The target is a helix-turn-helix transcriptional regulator from Bacteroidota.

Target sequence: MKSNLKYNRIKIVLLEQERSSKWLSERINKDKSTVSRWCTNDMQPSVETLFQIAEALNVSPKDLLNDLFVQENS

Starting antibody Fv, with each chain numbered sequentially: VH: QVQLQQSGPEDVKPGASVKISCKASGYSESDKINGINWVKQSPGKGLEWLAHIVFSGKTTYNPSLKSRATLTVDKSSSTVYLELRSLTSEDSSVYYCARFNIDSDEGKFRYWGQGTTVTVSS VL: DIVMTQTPSSLPVSLGDQASISCRSSQSLQFSSTNNYLEWYLQKPGQSPKLLIYKASNRFSGVPDRFSGSGSGTDFTLKISRVEAEDLGIYYCFQDYQRPYTFGAGTKLELK

The two are predicted to dock like this:
Amino acid sequence: MKSNLKYNRIKIVLLEQERSSKWLSERINKDKSTVSRWCTNDMQPSVETLFQIAEALNVSPKDLLNDLFVQENS
Amino acid sequence: QVQLQQSGPEDVKPGASVKISCKASGYSESDKINGINWVKQSPGKGLEWLAHIVFSGKTTYNPSLKSRATLTVDKSSSTVYLELRSLTSEDSSVYYCARFNIDSDEGKFRYWGQGTTVTVSS
Amino acid sequence: DIVMTQTPSSLPVSLGDQASISCRSSQSLQFSSTNNYLEWYLQKPGQSPKLLIYKASNRFSGVPDRFSGSGSGTDFTLKISRVEAEDLGIYYCFQDYQRPYTFGAGTKLELK
């Protein structure tokens, strides 16, 4: 791994919704250690999995992504 | 040893606004990422969830507030504010702040403030 | 909104009695085989509410084992095996399955 860029906002959105990584792992039936690595950005979910996470959290999939390359756009 | 300390009682007239506070203390840095919920208790109606704010400032409101409420946060003091506008006698209640401990996933309202009584009288 | 219906509204007891409080939700609070997002709170006079039970059946730390929660889906029960004076107050069921979070109307546990 060449960098520790924070590509996803999964942990941030979980905190905004008052849900734990354990809650998410149970909701989408994924291993707890895998979800934990997503939350730390040590690993990224597939695009399909990202949409499953967005559905579980009732957010747009783009809310789960950091805008690393578009500085002044929200 | 998380503690939530709320501001004191308020006596106000109909049509006025009130701003009440909830200060969190006795916490670690990870606890600052959590947010604060507000719960109203009125005679005859019991408990009603009002709103939630995370310390980043993002808010979610119960639609029953009809846009009369604003939550804000002062991150440096770990203090959350609830402002209620256009008060009526139905807003006379005790208002609690409460928070979730995300690390334990053991219930939504594990920590409660002592409550703030708001009395709206003509 | 999920409507939480508690019965009874008042429950007169003698100390040492068993007490049972019912809570019914307008939709299922279960999204896994074991997790029901139903909680029970006790509010004693002059105090803030306190958590008793989470996920329908788990006692919060420090809650005496005379308290037990049961049920799933839409029907839930809180039981107190031997009521003590410190148990008197208003009991609320609560769902955090989805926002807005909602409470039952409360059950006042009081002496006969």
């Amino acid at each position: 791994m060449k960098s520790n860029l924070k590509y996803n906002r999964i942990k941030i959105v979980l905190l905004e919704q008052e849900r734990s990584s354990k809650w998410l792992s149970e909701r989408i039936n994924k291993d707890k250690s895998t979800v934990s690595r997503w939350c730390t950005n040590d690993m990224q979910p597939s695009v399909e999995t990202l949409f499953q996470i967005a559905e579980a959290l009732n957010v747009s999939p783009k809310d789960l992504l950091n805008d690393l390359f578009v500085q002044e756009n929200s | 040893q998380v503690q939530l300390q709320q501001s004191g009682p308020e006596d106000v007239k109909p049509g006025a606004s009130v701003k009440i506070s909830c200060k969190a203390s006795g916490y670690s840095e990870s606890d600052k990422i959590n947010g604060i919920n507000w719960v109203k208790q009125s005679p005859g109606k019991g408990l009603e969830w009002l709103a939630h704010i995370v310390f980043s400032g993002k808010t979610t409101y119960n639609p029953s507030l009809k846009s009369r409420a604003t939550l804000t946060v002062d991150k440096s003091s770990s203090t959350v504010y609830l402002e209620l506008r256009s008060l009526t006698s139905e807003d006379s209640s005790v208002y609690y702040c409460a928070r979730f401990n995300i690390d334990s996933d053991e219930g939504k309202f594990r920590y409660w403030g002592q409550g703030t009584t708001v009395t709206v009288s003509s | 909104d999920i409507v939480m219906t508690q019965t009874p509204s008042s429950l007169p007891v003698s100390l040492g009695d068993q007490a049972s409080i019912s809570c019914r939700s307008s939709q299922s609070l279960q999204f896994s085989s074991t997790n029901n997002y139903l909680e029970w709170y006790l509010q004693k006079p002059g105090q803030s509410p306190k958590l008793l039970i989470y996920k329908a059946s788990n006692r919060f730390s420090g809650v005496p084992d005379r308290f037990s929660g049961s049920g799933s889906g839409t029907d839930f029960t809180l039981k107190i095996s031997r009521v003590e004076a410190e148990d008197l107050g208003i009991y609320y069921c609560f769902q955090d399955y989805q926002r807005p979070y909602t409470f039952g109307a409360g059950t006042k546990l009081e002496l006969k």

Every structure here is computed, and every binding outcome is inferred from those models rather than measured.

## Mutant 1

Problem: What happens when heavy N37D (CDR-H1), S56Y (CDR-H2) and F100R (CDR-H3) are combined with light Y97L (CDR-L3)?

Solution: The result is a large predicted loss, and the starting design remains the current lead. Originally, heavy Asn37 hydrogen-bonds to target Glu18 and heavy Phe100 rests against it, while heavy Ser56 and light Tyr97 only graze the target. The mutant cannot be placed reliably. An aspartate might repel Glu18, and an arginine might fit the phenylalanine's space poorly, but no single replacement can be blamed.

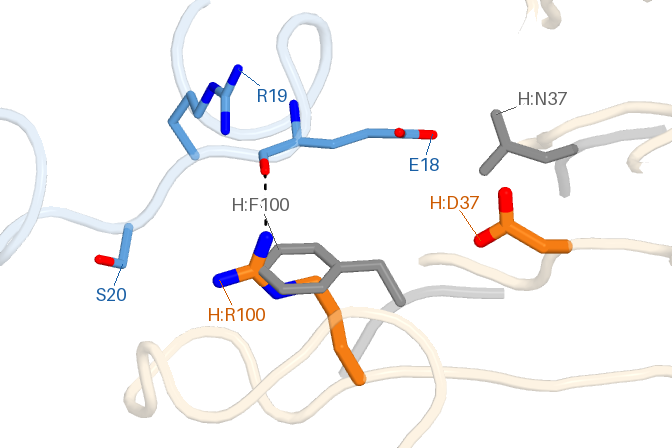
Heavy F100R and N37D near target Glu18, Arg19 and Ser20, with old side chains gray, new ones orange and target residues blue. Only one of the repeated predictions is pictured each time, with dashes for its possible hydrogen bonds; the description keeps to bonds found in a majority of the models.

## Mutant 2

Problem: How does the design respond to light F31Y in CDR-L1 together with light Y97E in CDR-L3?

Solution: Predicted affinity rises, and this mutant becomes the current lead. Light Phe31 lay against target Trp23 and Arg27, whereas the tyrosine keeps only Trp23. Light Tyr97 merely brushed target Arg19 and Arg27, but Glu97 hydrogen-bonds to Arg19 through its own backbone. Light Tyr37 also settles against Arg19, and heavy Asn34 takes over from heavy Ile33 at target Leu15. An acid plausibly suits this arginine-bearing surface, though the two replacements share the credit.

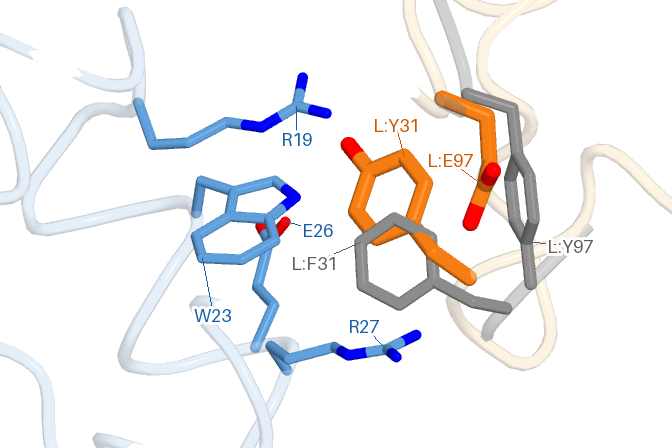
Light F31Y and Y97E with target Arg19, Trp23, Glu26 and Arg27.

## Mutant 3

Problem: Heavy D103E lengthens an acidic side chain in CDR-H3. Does the extra reach matter?

Solution: Predicted affinity holds level, so the current lead stays. Neither the aspartate nor the glutamate keeps a steady hold on the target. A hydrogen bond appears elsewhere, between light Tyr31 and target Glu26, without evident benefit.

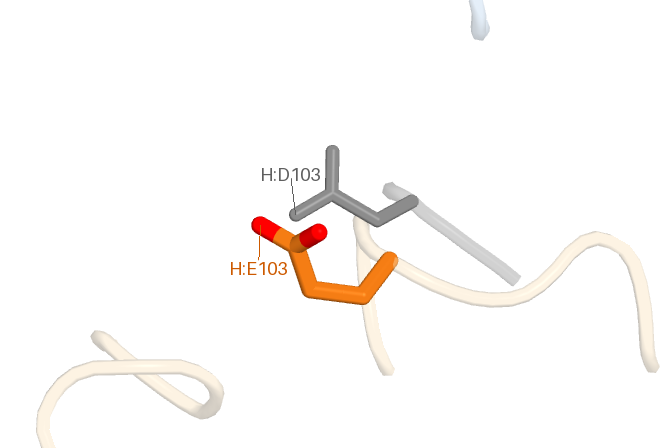
Heavy D103E, with no target residue near enough to draw.

## Mutant 4

Problem: What follows from pairing heavy F55I in CDR-H2 with light Y31F, which restores the original ring?

Solution: There is no clear predicted gain or loss, and neither replacement is kept. Heavy position 55 has no lasting target contact in either form. Light Phe31 shifts from target Trp23 to Glu26 and Arg27, and light Glu97 forms a salt bridge with Arg27. Meanwhile, light Tyr37 loses its packing on target Arg19 and its hydrogen bond to Trp23. These changes may cancel, and the hydroxyl at light 31 appears dispensable.

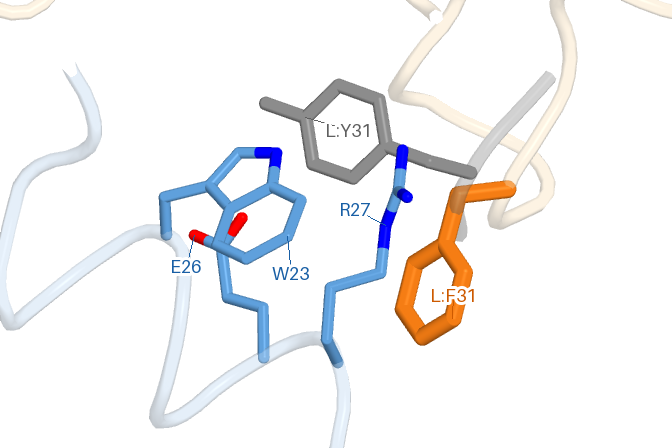
Light Y31F with target Trp23, Glu26 and Arg27.

## Mutant 5

Problem: How does the current lead take heavy N37K in CDR-H1 along with light Y101T in CDR-L3?

Solution: The modelled interface deteriorates sharply, and the mutant is dropped. Heavy Asn37 and light Tyr101 both hydrogen-bonded to target Glu18, and with both replaced no dependable binding arrangement emerges. Lysine complements the glutamate's charge but may be too long for the space, while threonine is probably too short to reach as tyrosine did. Either or both could be responsible.

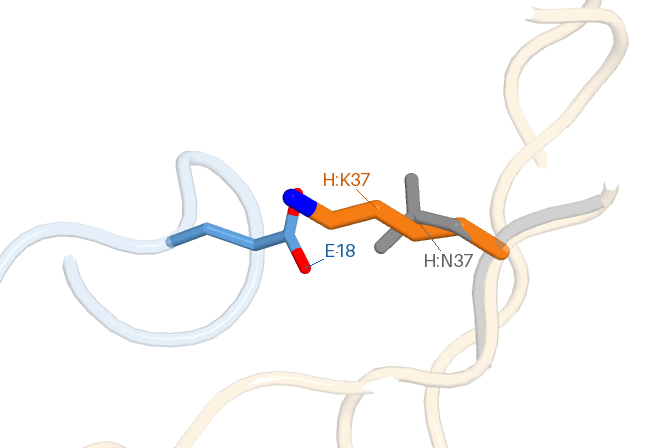
Heavy N37K beside target Glu18, with the mutant laid onto the earlier design's pose.

## Mutant 6

Problem: Heavy N34V exchanges a polar CDR-H1 side chain for a hydrophobic one. What is the effect?

Solution: Predicted affinity falls, so Asn34 stays. The asparagine sat against target Leu15, which the valine scarcely reaches. A nonpolar residue would seem a natural partner for leucine, but valine branches close to the backbone and may suit this loop's shape less well.

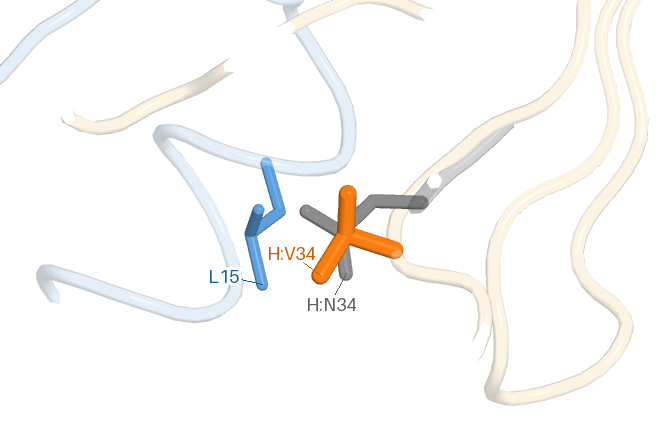
Heavy N34V next to target Leu15.

## Mutant 7

Problem: What does removing a hydroxyl from CDR-L1, through light Y37F, do?

Solution: The prediction is essentially unchanged, and the current lead keeps its tyrosine. Light Phe37 gives up the hydrogen bond to target Trp23 but still lies against Arg19 and Trp23. The ring therefore seems to supply most of what this position contributes.

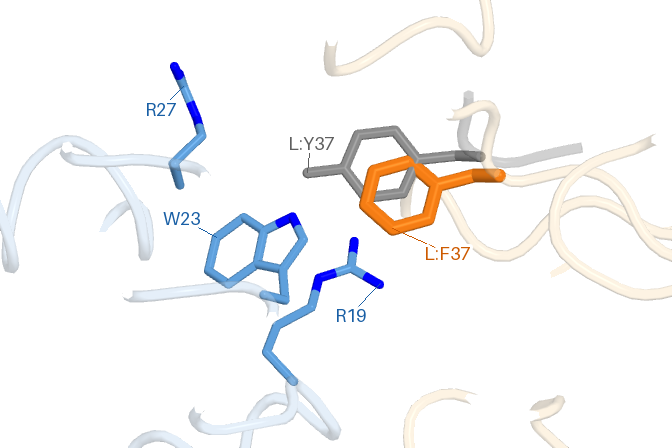
Light Y37F with target Arg19, Trp23 and Arg27.

## Mutant 8

Problem: How do heavy N37I and light Y31W, one in the first CDR of each chain, fare together?

Solution: They bring a predicted loss and are discarded. Heavy Ile37 touches target Glu18 but cannot hydrogen-bond to it as asparagine did. Light Trp31 leaves target Trp23 for Arg27 and a hydrogen bond to the Glu26 backbone. Light Asn35 loses its bond to Glu26, and light Tyr37 loses its Arg19 packing and Trp23 bond.

New heavy-chain packing on target Leu15, Glu16 and Ser20 does not compensate. Taking a polar partner from Glu18 is a plausible cost, but so is the bulkier ring.

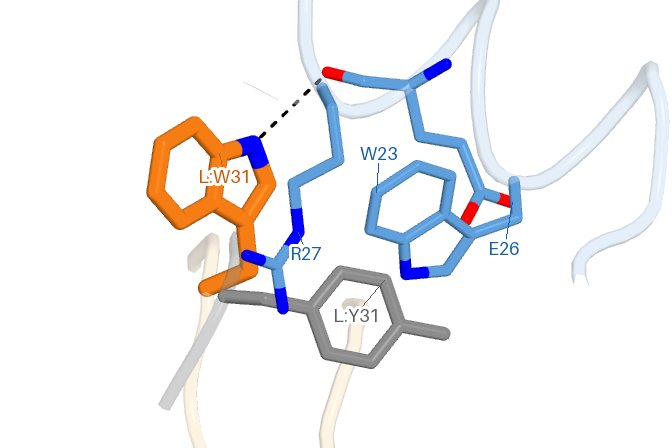
Light Y31W with target Trp23, Glu26 and Arg27.

## Mutant 9

Problem: Heavy I33S puts a small polar residue in place of a larger hydrophobic one in CDR-H1. Which way does the prediction move?

Solution: The modelled interface improves, making this the current lead. Heavy Ile33 had no steady target contact left, whereas Ser33 nestles against target Leu15 as heavy Asn34 lets go. Heavy Val54 also reaches Leu15, heavy His52 meets target Glu16, and heavy Ile102 meets target Lys11. The smaller side chain may let the heavy loops settle more closely against this helix.

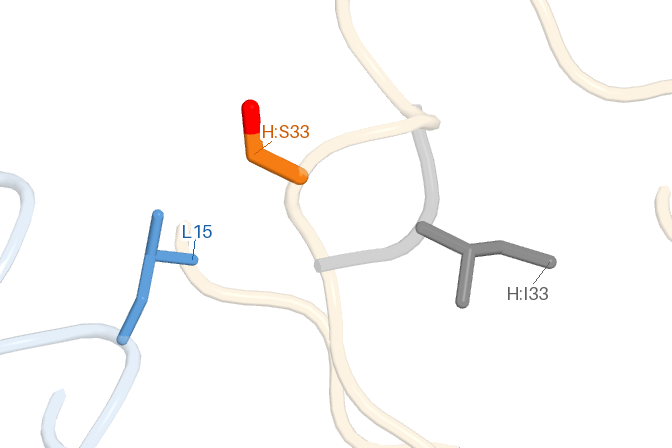
Heavy I33S by target Leu15, with the old binder laid onto the new pose.

## Mutant 10

Problem: What comes of exchanging one ring for another in CDR-H3, with heavy F100H?

Solution: Predicted affinity drops, and Phe100 is retained. The phenylalanine spanned the target loop of Glu18, Arg19 and Ser20, while histidine touches only Glu18. Heavy Ile102 shifts toward that loop and away from target Lys11 and Leu14, and heavy Val54 loses target Leu15. The smaller, more polar ring probably fills the space less well and unsettles its neighbours.

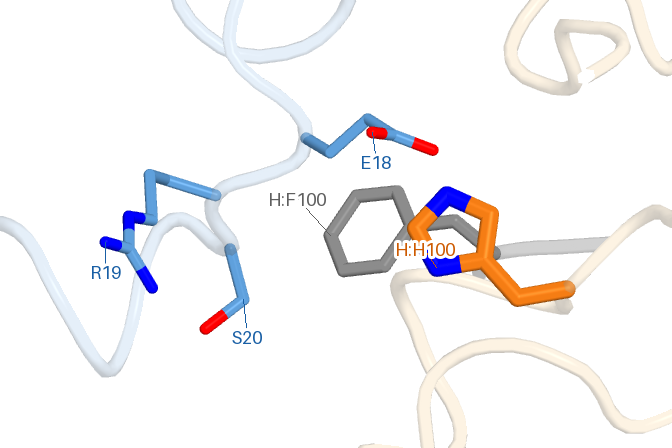
Heavy F100H with target Glu18, Arg19 and Ser20.

## Mutant 11

Problem: Heavy I102V shortens a CDR-H3 side chain by one carbon. How does the design respond?

Solution: A predicted loss follows, so the current lead stands. Heavy Ile102 covered target Lys11, Leu14 and Leu15. Valine keeps the leucines, adds target Ser20 and makes a backbone-to-backbone hydrogen bond with Ser21, but it no longer reaches Lys11. Isoleucine's longer nonpolar reach along the helix may be what matters.

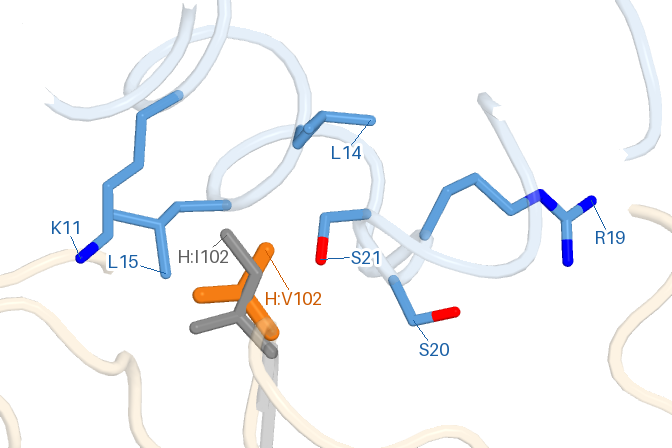
Heavy I102V with target Lys11, Leu14, Leu15, Arg19, Ser20 and Ser21.

## Mutant 12

Problem: What is the combined effect of heavy K32E and G35S (CDR-H1), K58Y (CDR-H2) and S104E (CDR-H3)?

Solution: Together they give a predicted gain, and all enter the current lead. Heavy Ser35 hydrogen-bonds to target Glu18, where glycine made no steady contact. Heavy Tyr58 still lies against target Glu16 but gives up the lysine's salt bridge. Heavy Glu32 now grazes target Lys11 and Leu15, and heavy Glu104 brushes target Ser20 as the serine did.

Elsewhere in the heavy chain, Ser33 bonds to target Lys11, Asp105 bonds to Ser20, and Phe100 reaches Leu15, while His52 loses its hydrogen bond to Glu18 and Lys108 its packing there. The new serine and a less positive charge near Lys11 could both help, but neither is tested alone.

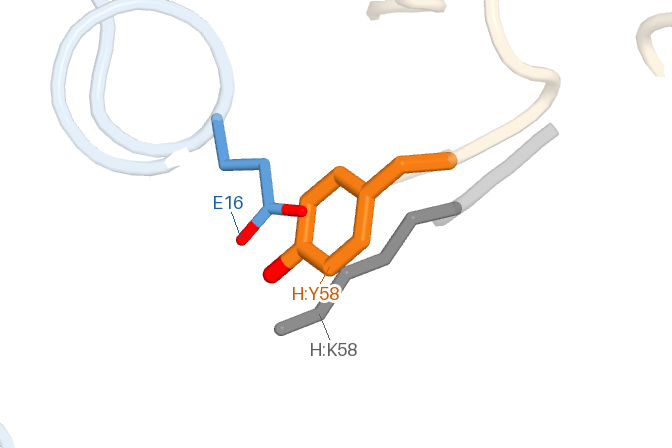
Heavy K58Y beside target Glu16.

## Mutant 13

Problem: With its neighbour now a glutamate, what does heavy D103E do in CDR-H3?

Solution: Predicted affinity again stays about level, and the replacement is not kept. Heavy Asp103 only skimmed target Ser21 and Lys32, whereas the longer glutamate hydrogen-bonds to the serine and forms a salt bridge with the lysine. Light Tyr37 gains a bond to target Arg27, but heavy Asp105 loses its bond to target Ser20. The new polar contacts may do little more than offset that loss.

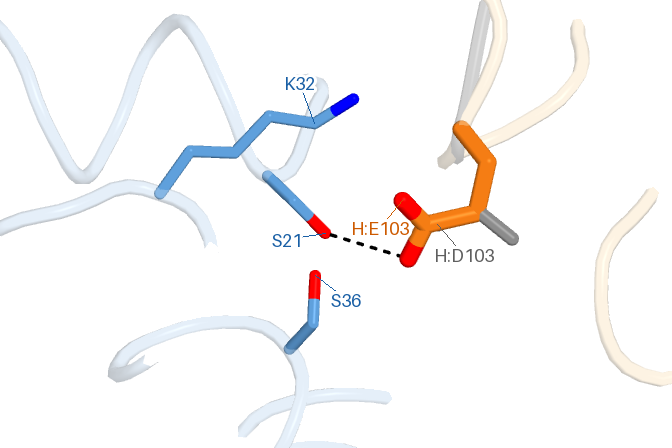
Heavy D103E with target Ser21, Lys32 and Ser36.

## Mutant 14

Problem: Does trading a CDR-H2 ring for a small branched side chain, through heavy F55V, make a difference?

Solution: The modelled interface neither improves nor deteriorates appreciably, so Phe55 stays. Neither residue engages the target steadily, as was true of isoleucine here. Heavy His52 gains a hydrogen bond to the target Glu16 backbone and light Tyr37 packs against target Trp23, with no clear effect.

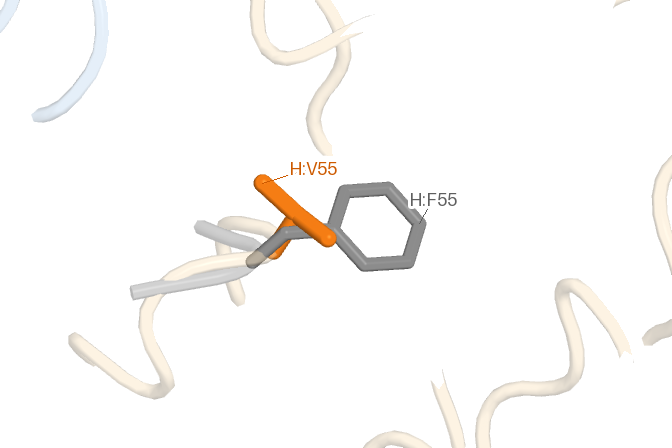
Heavy F55V, with no target residue within drawing range.

## Mutant 15

Problem: What happens when heavy D105E extends another acidic side chain in CDR-H3?

Solution: Predicted affinity is much the same, and the current lead is unchanged. Heavy Asp105 hydrogen-bonded to target Ser20 and lay against Lys22, but sat near the like charge of Glu26. The glutamate keeps the Lys22 contact while shedding both the bond and the possible repulsion, which may balance out. Light Tyr37 also gains a bond to target Arg27.

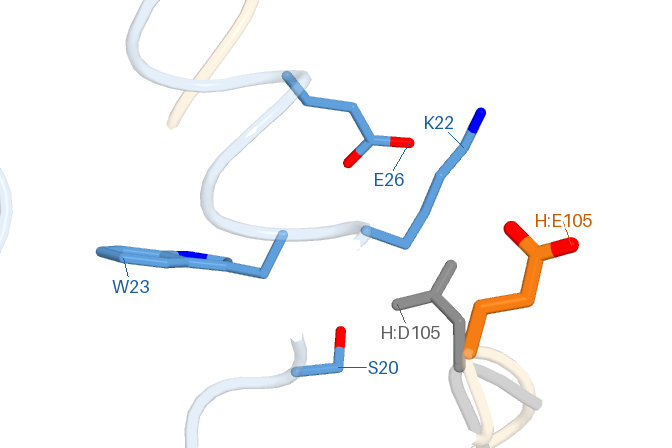
Heavy D105E with target Ser20, Lys22, Trp23 and Glu26.

## The resulting design

The best design overall is mutant 12, carrying heavy K32E, I33S, G35S, K58Y and S104E with light F31Y and Y97E. It shows a large predicted gain over the start, and its modelled interface is moderately confident.

Final sequence: VH: QVQLQQSGPEDVKPGASVKISCKASGYSESDESNSINWVKQSPGKGLEWLAHIVFSGYTTYNPSLKSRATLTVDKSSSTVYLELRSLTSEDSSVYYCARFNIDEDEGKFRYWGQGTTVTVSS VL: DIVMTQTPSSLPVSLGDQASISCRSSQSLQYSSTNNYLEWYLQKPGQSPKLLIYKASNRFSGVPDRFSGSGSGTDFTLKISRVEAEDLGIYYCFQDEQRPYTFGAGTKLELK

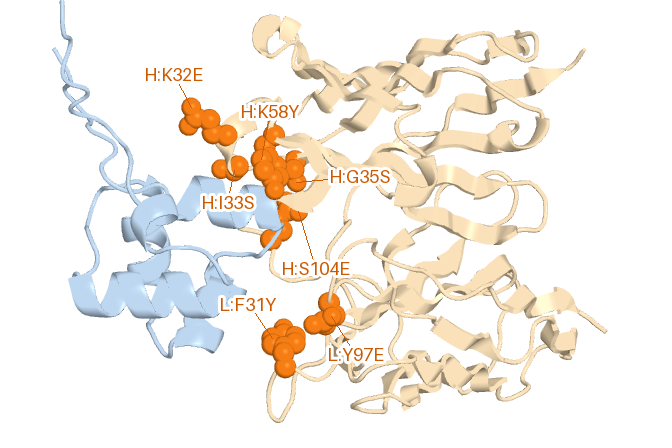
The final complex, with the target pale blue, the binder pale orange and side chains that differ from the start as orange spheres.

The predictions favor a binder that surrounds target Glu18 with polar partners: hydrogen bonds from heavy Ser35, heavy Asn37 and light Tyr101, and a salt bridge from light Arg99. Every mutant that replaces heavy Asn37 shows a predicted loss, though each carries other replacements too.

Over the target helix bearing Lys11, Leu14 and Leu15 and the adjoining loop, the models prefer full-sized nonpolar side chains, heavy Phe100 and Ile102, with a small serine at heavy 33. Target Arg19 is met by the backbones of light Asp96 and Glu97 and by the charge of Asp96. Near target Trp23, either tyrosine or phenylalanine appears to serve at light 31 and 37.

Little predicted benefit comes from varying heavy 55 or lengthening the acids at heavy 103 and 105. The predictions argue against valine at heavy 34, against shrinking heavy Phe100 or Ile102, and against combinations that disturb the hydrogen bonds to target Glu18.